Side-chain replacements in a nanobody designed against RecU

An isoleucine, the last residue of the target sequence, lies in a loop at a site it shares with helical phenylalanines and several strand residues. The target is the Holliday junction resolvase RecU from Burkholderia. All structures and binding changes described here are computed from modelled interfaces, and none is measured.

Target sequence: MSIVWKDAESEFESFFAPFGKRAHVQRLTDTAYVRGSTGRAASFKDAQPSDYIITLEGTTFYAEVKSTQSEPSFPFSMIKKSQWAAARMVTAAGGHYRFYIRRETTKRWYVVPAVVFITHTAKSIRWHEIDGYLI

Starting nanobody: QVQLVESGGGLVQAEGSLRLSCLVSGDIPSNSTKGWYRQAPGKQREFVARITSDGSIAYADSVRGRFTISKDNSKKTLYLQMGSLQPEDTAVYYCRLAFVVDYWGQGTQVTVSS

The predicted pose of the binder on its target:
């Protein structure tokens, strides 16, 4: 018996359930907030570095969740400029940034450290090139 | 929680063979992927082979046809059979268990002499 998850983010979150209290899964959402020095409201939308910040067994990392029907490659156009910037800055600081990608044609997941995408020179990466990150 | 212990490395002549083992202990997710990576001095760690929980196998192009990955679930052991070894295969070989995060072993040294 298997559970078929409609959206990738729900399935991603379910992966952490077996860890119980050893995992803290914090979803980051774009927020609009009111700011004004004269009492007038102003709404701003801050781009988030990733979809999630996760602490698992003492290690904290950024997790970006993507899904696509694209074949034969994962297109880097799915990664927002703010996510690229965060991935580069976090990696340069020695931190952990990971892409969790569901390939919708197979429903299989790839867990790819950001450095793999950062150092790749093309605008997409073939699924075969990341076979080593299939889980 | 999860521990990986590699063994079977050593010194071998070119064209020789070795079999690496990786004992996996702890709470192992049933849908985890297991694999081998290697790191030569001065180089980045590179993919060698992996086997998924449903038995799907992939190899790096540099080892395809010479190396064979396998597992024995009853012994909780992952294997890498290495044949036709060449000096460029010299590296520390690491066992990896991947689910939503990676678990790594300490590595075992393989040295191939000409």
């Amino acid at each position: 018996m298997s559970i078929v998850w409609k959206d990738a983010e729900s399935e991603f979150e379910s992966f952490f359930a077996p860890f119980g209290k050893r995992a803290h899964v914090q979803r980051l959402t774009d927020t609009a907030y009111v700011r004004g020095s004269t009492g007038r409201a102003a709404s701003f939308k801050d781009a988030q570095p990733s979809d999630y910040i996760i602490t698992l067994e003492g290690t904290t990392f950024y997790a970006e969740v993507k899904s696509t029907q694209s074949e034969p490659s994962f297109p880097f156009s799915m990664i927002k400029k703010s996510q690229w910037a965060a991935a580069r800055m976090v990696t340069a600081a020695g931190g952990h940034y990971r892409f969790y990608i569901r390939r919708e044609t197979t429903k299989r997941w790839y867990v790819v450290p950001a450095v793999v995408f950062i150092t790749h020179t093309a605008k997409s990466i073939r699924w075969h090139e990341i076979d080593g990150y299939l889980i | 929680q999860v521990q990986l212990v590699e063994s079977g490395g050593g010194l071998v002549q070119a064209e020789g063979s070795l079999r690496l083992s990786c004992l996996v202990s702890g709470d192992i997710p049933s849908n985890s992927t297991k694999g081998w990576y290697r790191q030569a001095p001065g180089k980045q760690r590179e993919f060698v082979a992996r086997i998924t929980s449903d038995g799907s196998i992939a190899y790096a192009d540099s080892v395809r046809g010479r190396f064979t990955i396998s597992k024995d679930n009853s012994k909780k052991t992952l294997y890498l059979q290495m044949g036709s070894l060449q000096p460029e295969d010299t590296a520390v070989y690491y066992c990896r268990l991947a689910f939503v995060v990676d678990y790594w072993g300490q590595g075992t040294q393989v040295t191939v002499s000409s």

Numbering runs sequentially along each chain, without an antibody scheme. Each round makes one replacement in the working design, the best binder so far.

When Val101Ile is introduced into CDR3, predicted binding is essentially unchanged. Isoleucine rests against the same target residues as valine: Leu56, Phe61 and Arg98. The patch apparently accepts either branched hydrophobic side chain, with no reward for the extra carbon. Valine stays.

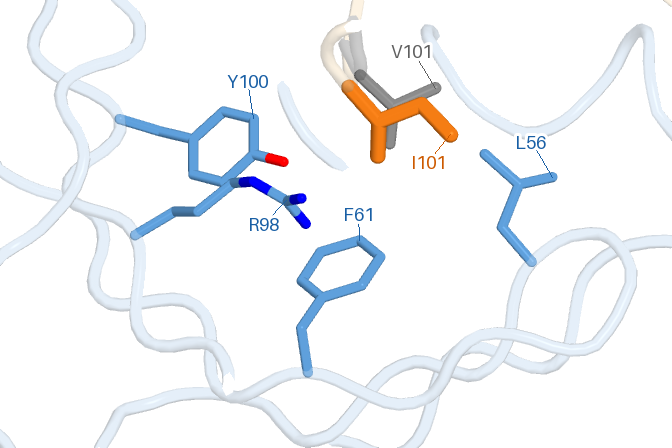
Val101Ile near target Leu56, Phe61, Arg98 and Tyr100, with the old side chain gray, the new one orange and target residues blue. Each close-up shows one of several predicted models, with close polar atoms joined by dashes; some don't hold up in repeat predictions, and the text doesn't count them.

The model estimates that Ile57Arg, in CDR2, makes little difference to binding. Neither side chain holds a steady contact with the target, so the added charge has no evident partner. Binder Asp54 loses its salt bridge to target Arg108 without apparent cost. Isoleucine is retained.

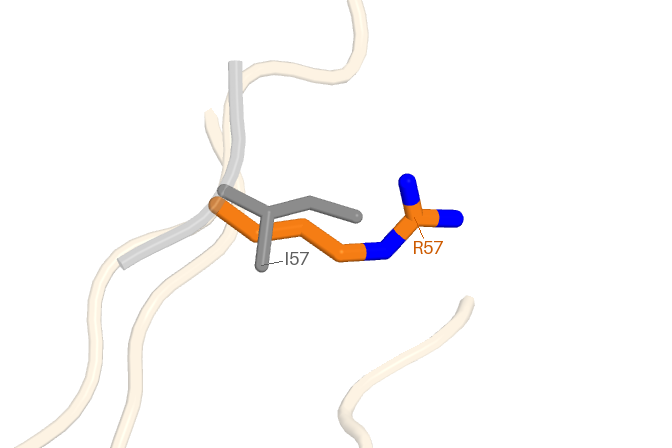
Ile57Arg, with no target residue close enough to be drawn.

After Arg50Asn in CDR2, the binder is expected to match the working design in affinity. Asparagine preserves the hydrogen bond to the backbone of target Asp131 but gives up packing against Leu134. Meanwhile, binder Thr33 shifts its hydrogen bond from the backbone of target Leu134 to that of Ile135. A shorter polar group seems sufficient, but Arg50 remains.

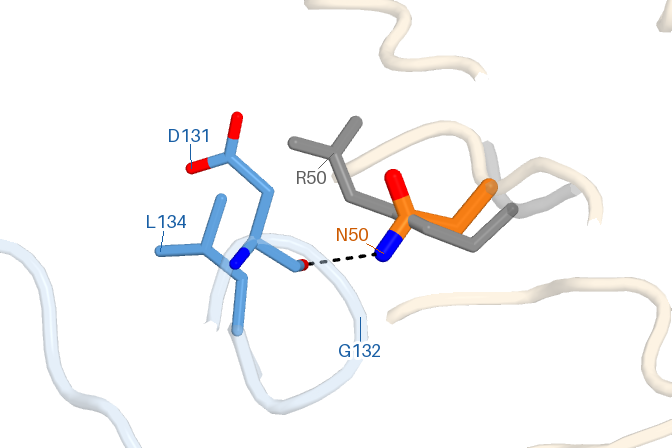
Arg50Asn near target Asp131, Gly132 and Leu134.

Introducing Asn31Gly into CDR1 leaves predicted affinity about the same. Asparagine has no stable target contact, and glycine only grazes target Ile135. Removing a side chain that contributes little presumably costs little. The replacement is not adopted.

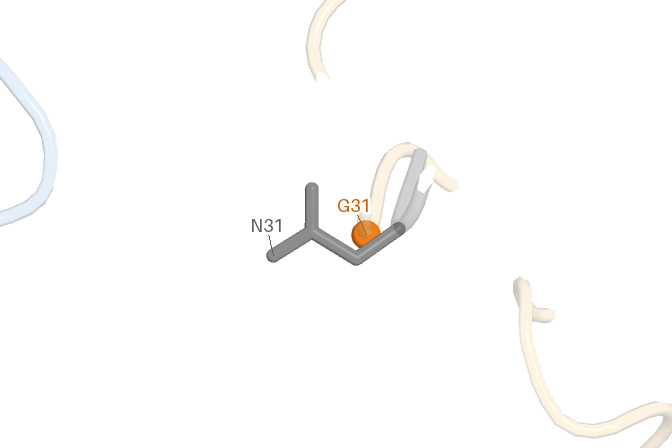
Asn31Gly, with no target residue within drawing range.

In a word, the prediction for Arg96Thr in CDR3 is neutral. Arginine hydrogen-bonds to the backbone of target Gly132, whereas the shorter threonine makes no lasting contact. Other contacts rearrange, and two gains may compensate: binder Tyr37 packs against target Tyr133, and binder Arg50 pairs with target Asp131. Arg96 stays.

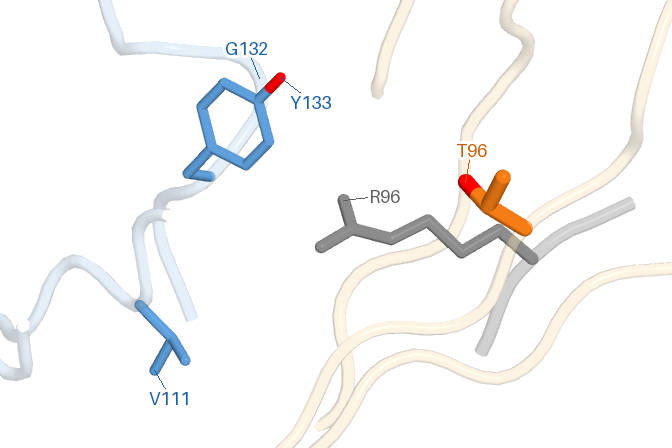
Arg96Thr near target Val111, Gly132 and Tyr133.

With Val100Trp in CDR3, modelled binding holds roughly level. Valine nestles against target Phe15, Phe16 and Phe19, and its backbone hydrogen-bonds to target Tyr100. Tryptophan keeps that bond, adds a backbone bond to target Arg98, and trades Phe19 for packing against Tyr100, Val111 and Ile135. Binder Phe99 loses contact with target Phe15. This hydrophobic pocket evidently has room for a large ring, although the broader contact brings no net benefit. Valine is kept.

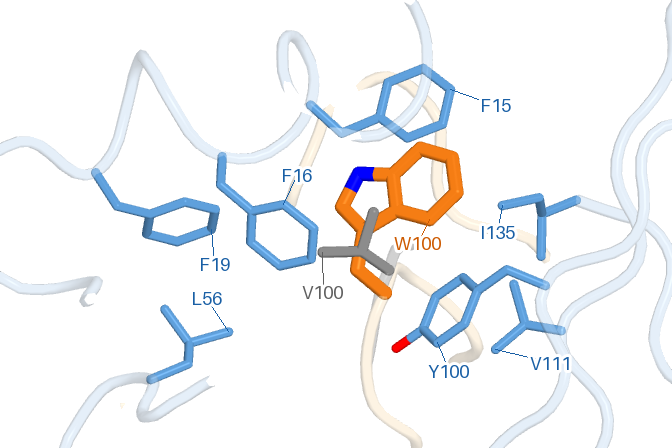
Val100Trp among target Phe15, Phe16, Phe19, Leu56, Tyr100, Val111 and Ile135.

The model estimates that Thr33Lys, in CDR1, weakens binding. Threonine hydrogen-bonds to the backbone of target Leu134 and lies against Ile135. With lysine, the binder cannot be placed confidently, so new contacts cannot be described. A long, charged side chain may fit poorly this close to the target backbone. The replacement is discarded.

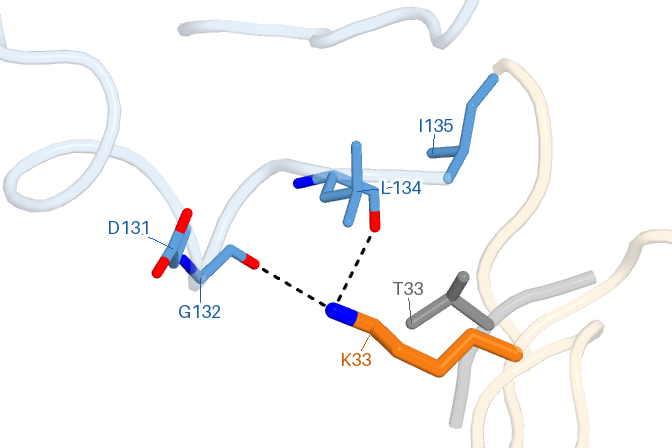
Thr33Lys near target Asp131, Gly132, Leu134 and Ile135.

After Thr33Ile, the binder is predicted to lose affinity relative to the working design. Again the modelled complex is too uncertain to read. Isoleucine is branched like threonine but larger and without a hydroxyl. Together with lysine, it suggests that the position needs small size, the hydroxyl, or both. Thr33 remains.

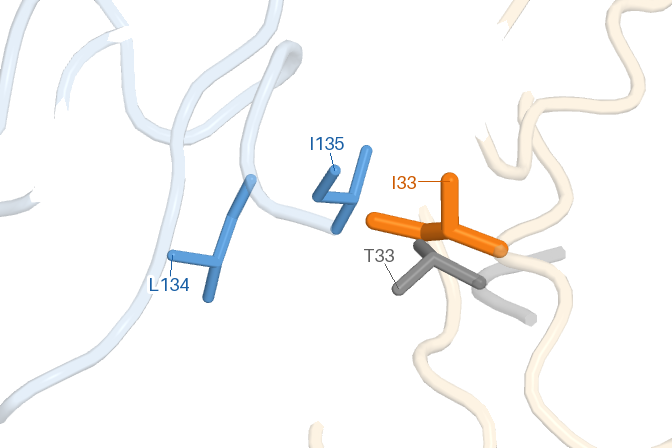
Thr33Ile beside target Leu134 and Ile135.

Introducing Arg96Ile leaves computed affinity largely unaltered. Like threonine, isoleucine forfeits the hydrogen bond to target Gly132 and finds no steady partner. Binder Tyr37 again meets target Tyr133, and binder Ala58 settles against target Asp131. The arginine's bond thus appears dispensable, but nothing is gained by removing it, and it stays.

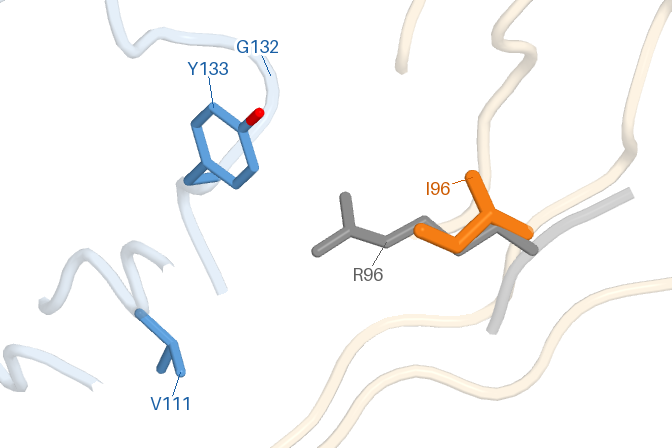
Arg96Ile near target Val111, Gly132 and Tyr133.

For Phe99Asp in CDR3, the predicted verdict is neutral. The phenylalanine ring packs against target Phe15 and Phe19, while aspartate merely brushes Val111 and Ile135. New packing by binder Tyr37, Arg50 and Ala58 along target Asp131 to Tyr133 may offset the loss, or the ring may matter less than its contacts suggest. Phe99 is retained.

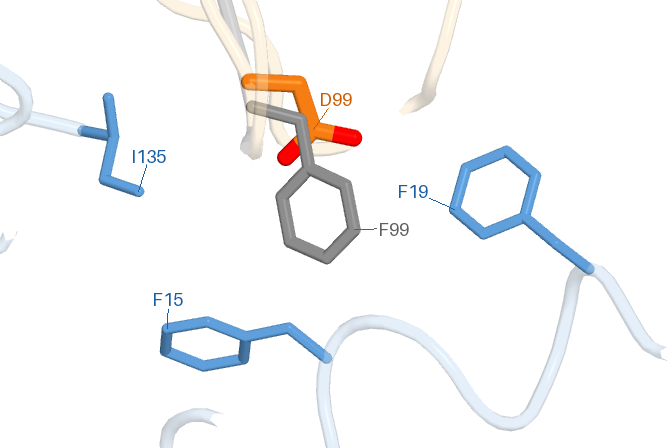
Phe99Asp near target Phe15, Phe19 and Ile135.

When Asn31Arg is introduced into CDR1, predicted binding improves. Where asparagine has no steady partner, arginine forms a salt bridge with target Glu11 and packs against Phe15. Binder Phe99 also gains contact with target Ile135, and binder Val100 with target Tyr100. Since glycine here changes little, the benefit probably comes from arginine's reach and charge, which suit an acidic residue next to an aromatic one on the helix. This variant becomes the working design.

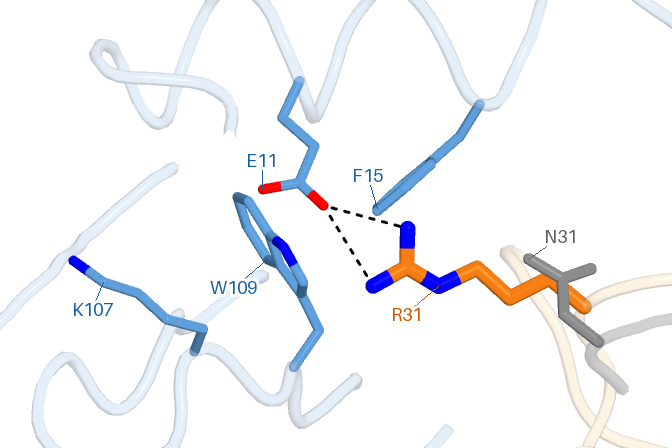
Asn31Arg near target Glu11, Phe15, Lys107 and Trp109.

The model estimates that Phe99Ser has little effect on binding. Serine abandons the ring's packing against target Phe15, Phe19 and Ile135, retaining only glancing contact with Val111 and Ile135. Several contacts elsewhere also lapse, so the contacts do not explain the tolerance. As with aspartate, the aromatic ring seems optional. The working design is unchanged.

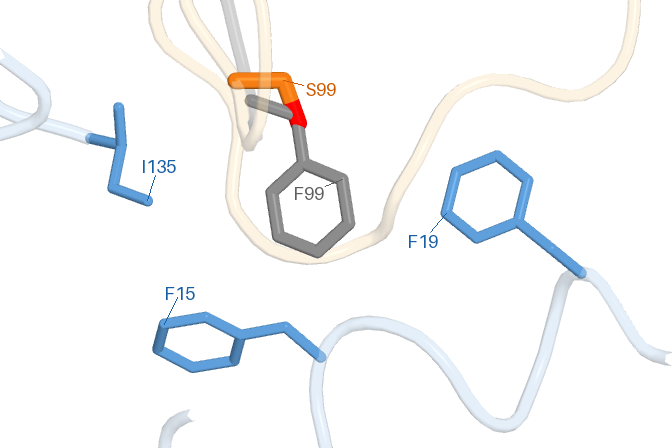
Phe99Ser near target Phe15, Phe19 and Ile135.

After Thr52Asp in CDR2, the binder is expected to show lower affinity. Aspartate gains a salt bridge to target Arg108 but surrenders threonine's packing against Leu134. Binder Phe47 also loses contact with target Gly132, and binder Arg50 loses its bond to the backbone of target Asp131. An ion pair with an arginine that binder Asp54 can already reach may not repay this looser hold on the target's terminal segment. The replacement is dropped.

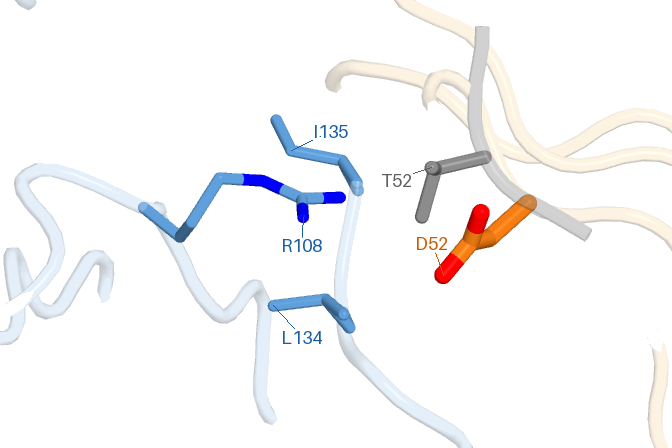
Thr52Asp near target Arg108, Leu134 and Ile135.

Introducing Tyr103Leu into CDR3 decreases predicted affinity. In the working design, tyrosine hydrogen-bonds to target Glu57, while leucine has no hydroxyl and makes no stable contact. Binder Asp102 gains a salt bridge to target Arg98, but binder Phe99 and Val100 lose packing against target Ile135 and Tyr100, respectively. Tyrosine may therefore help seat the loop as well as supply a bond. It stays.

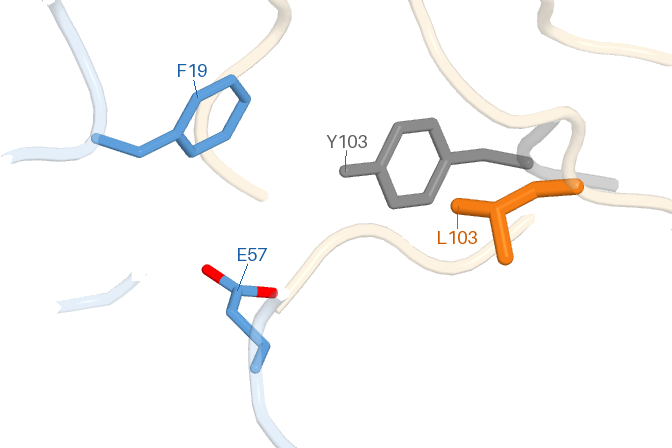
Tyr103Leu near target Phe19 and Glu57.

Summed up briefly, Val100Gln is predicted to be far worse. Valine in the working design packs against target Phe15, Phe16, Phe19 and Tyr100, whereas glutamine yields no reliable model of the complex. Because the larger tryptophan was tolerated earlier, polarity is a likelier cause than size: an amide buried among aromatic rings would have few partners to replace the water it sheds. Valine remains.

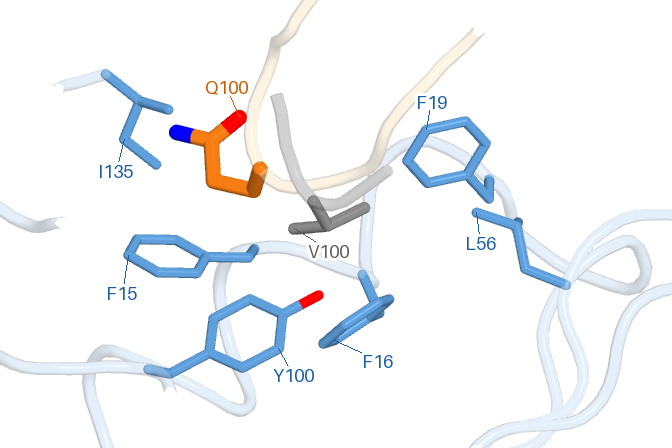
Val100Gln among target Phe15, Phe16, Phe19, Leu56, Tyr100 and Ile135.

When Ala58Lys is introduced into CDR2, modelled binding strengthens. Both side chains touch target Asp131 only lightly, and binder Tyr37, Phe47 and Arg50 each lose a contact with target Asp131 or Gly132. The contacts therefore do not account for the gain, although a positive charge near the aspartate is plausibly favorable. Lys58 joins Arg31 in the working design.

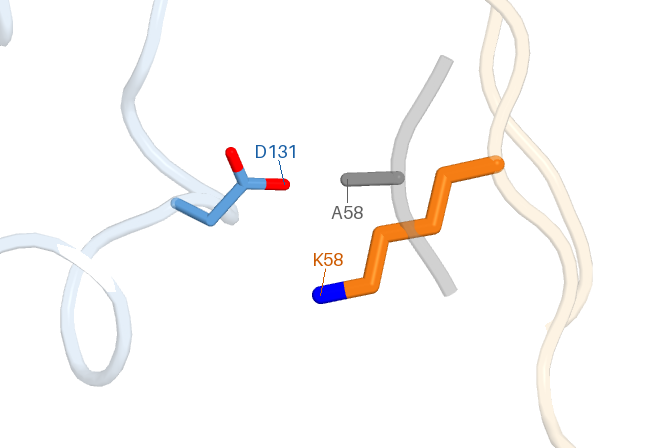
Ala58Lys beside target Asp131.

The model estimates that Thr52Tyr greatly boosts binding. Threonine by now only skims target Arg108 and Leu134. Tyrosine packs against Asp131 and Leu134 and hydrogen-bonds to the Asp131 backbone, while binder Arg50 gains packing against target Gly132. Unlike aspartate, tyrosine offers a broad nonpolar face and a far-reaching hydroxyl, which probably let it cover the leucine and engage the backbone at once. The replacement is carried forward.

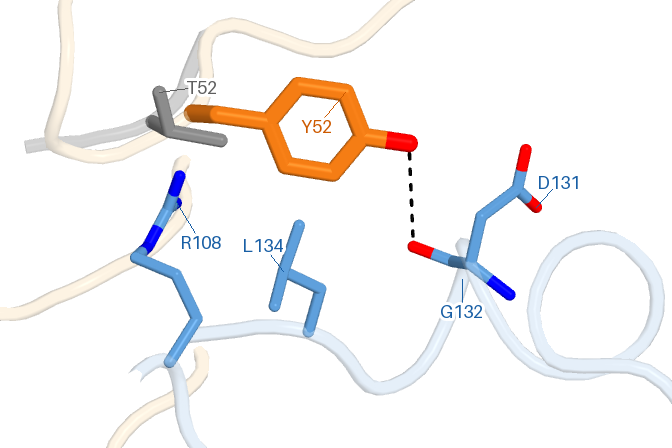
Thr52Tyr near target Arg108, Asp131, Gly132 and Leu134.

The best design overall combines Asn31Arg, Ala58Lys and Thr52Tyr, and is predicted to bind far better than the starting nanobody. In its confidently modelled interface, binder Lys58 and Arg50 both form salt bridges with target Asp131, and binder Ser53 hydrogen-bonds to target Arg108 and the backbone of Ile135.

Final nanobody: QVQLVESGGGLVQAEGSLRLSCLVSGDIPSRSTKGWYRQAPGKQREFVARIYSDGSIKYADSVRGRFTISKDNSKKTLYLQMGSLQPEDTAVYYCRLAFVVDYWGQGTQVTVSS

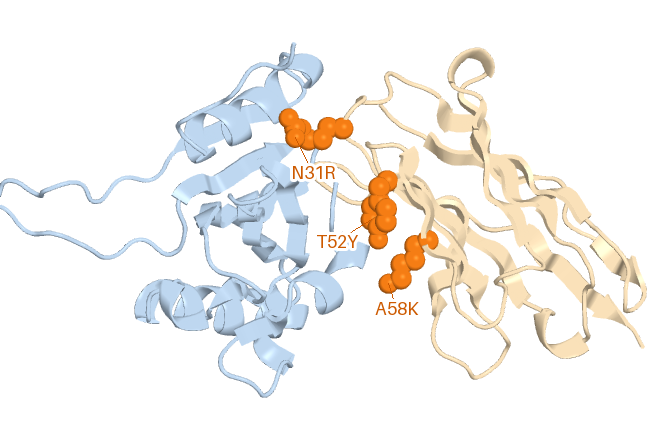
The whole final complex, with the target pale blue, the binder pale orange and side chains that differ from the start as orange spheres.

The predictions favor a binder that fills the target's aromatic pocket and grips its terminal segment, Asp131 to Ile135. For the pocket, they favor a hydrophobic residue at binder position 100, with a branched aliphatic neighbor at 101 against target Leu56 and Phe61. For the terminal segment, they favor threonine at binder position 33, tyrosine at 52 and, for less certain reasons, lysine at 58. At the edges, binder Arg31 suits target Glu11 and Phe15, and binder Tyr103 is preferred to leucine, although its bond to target Glu57 is not among the final contacts. Binder positions 50, 57, 96 and 99 tolerate the alternatives tried. The predictions argue against a polar side chain such as glutamine at 100, larger residues lacking the hydroxyl at 33, and trading packing for a negative charge at 52.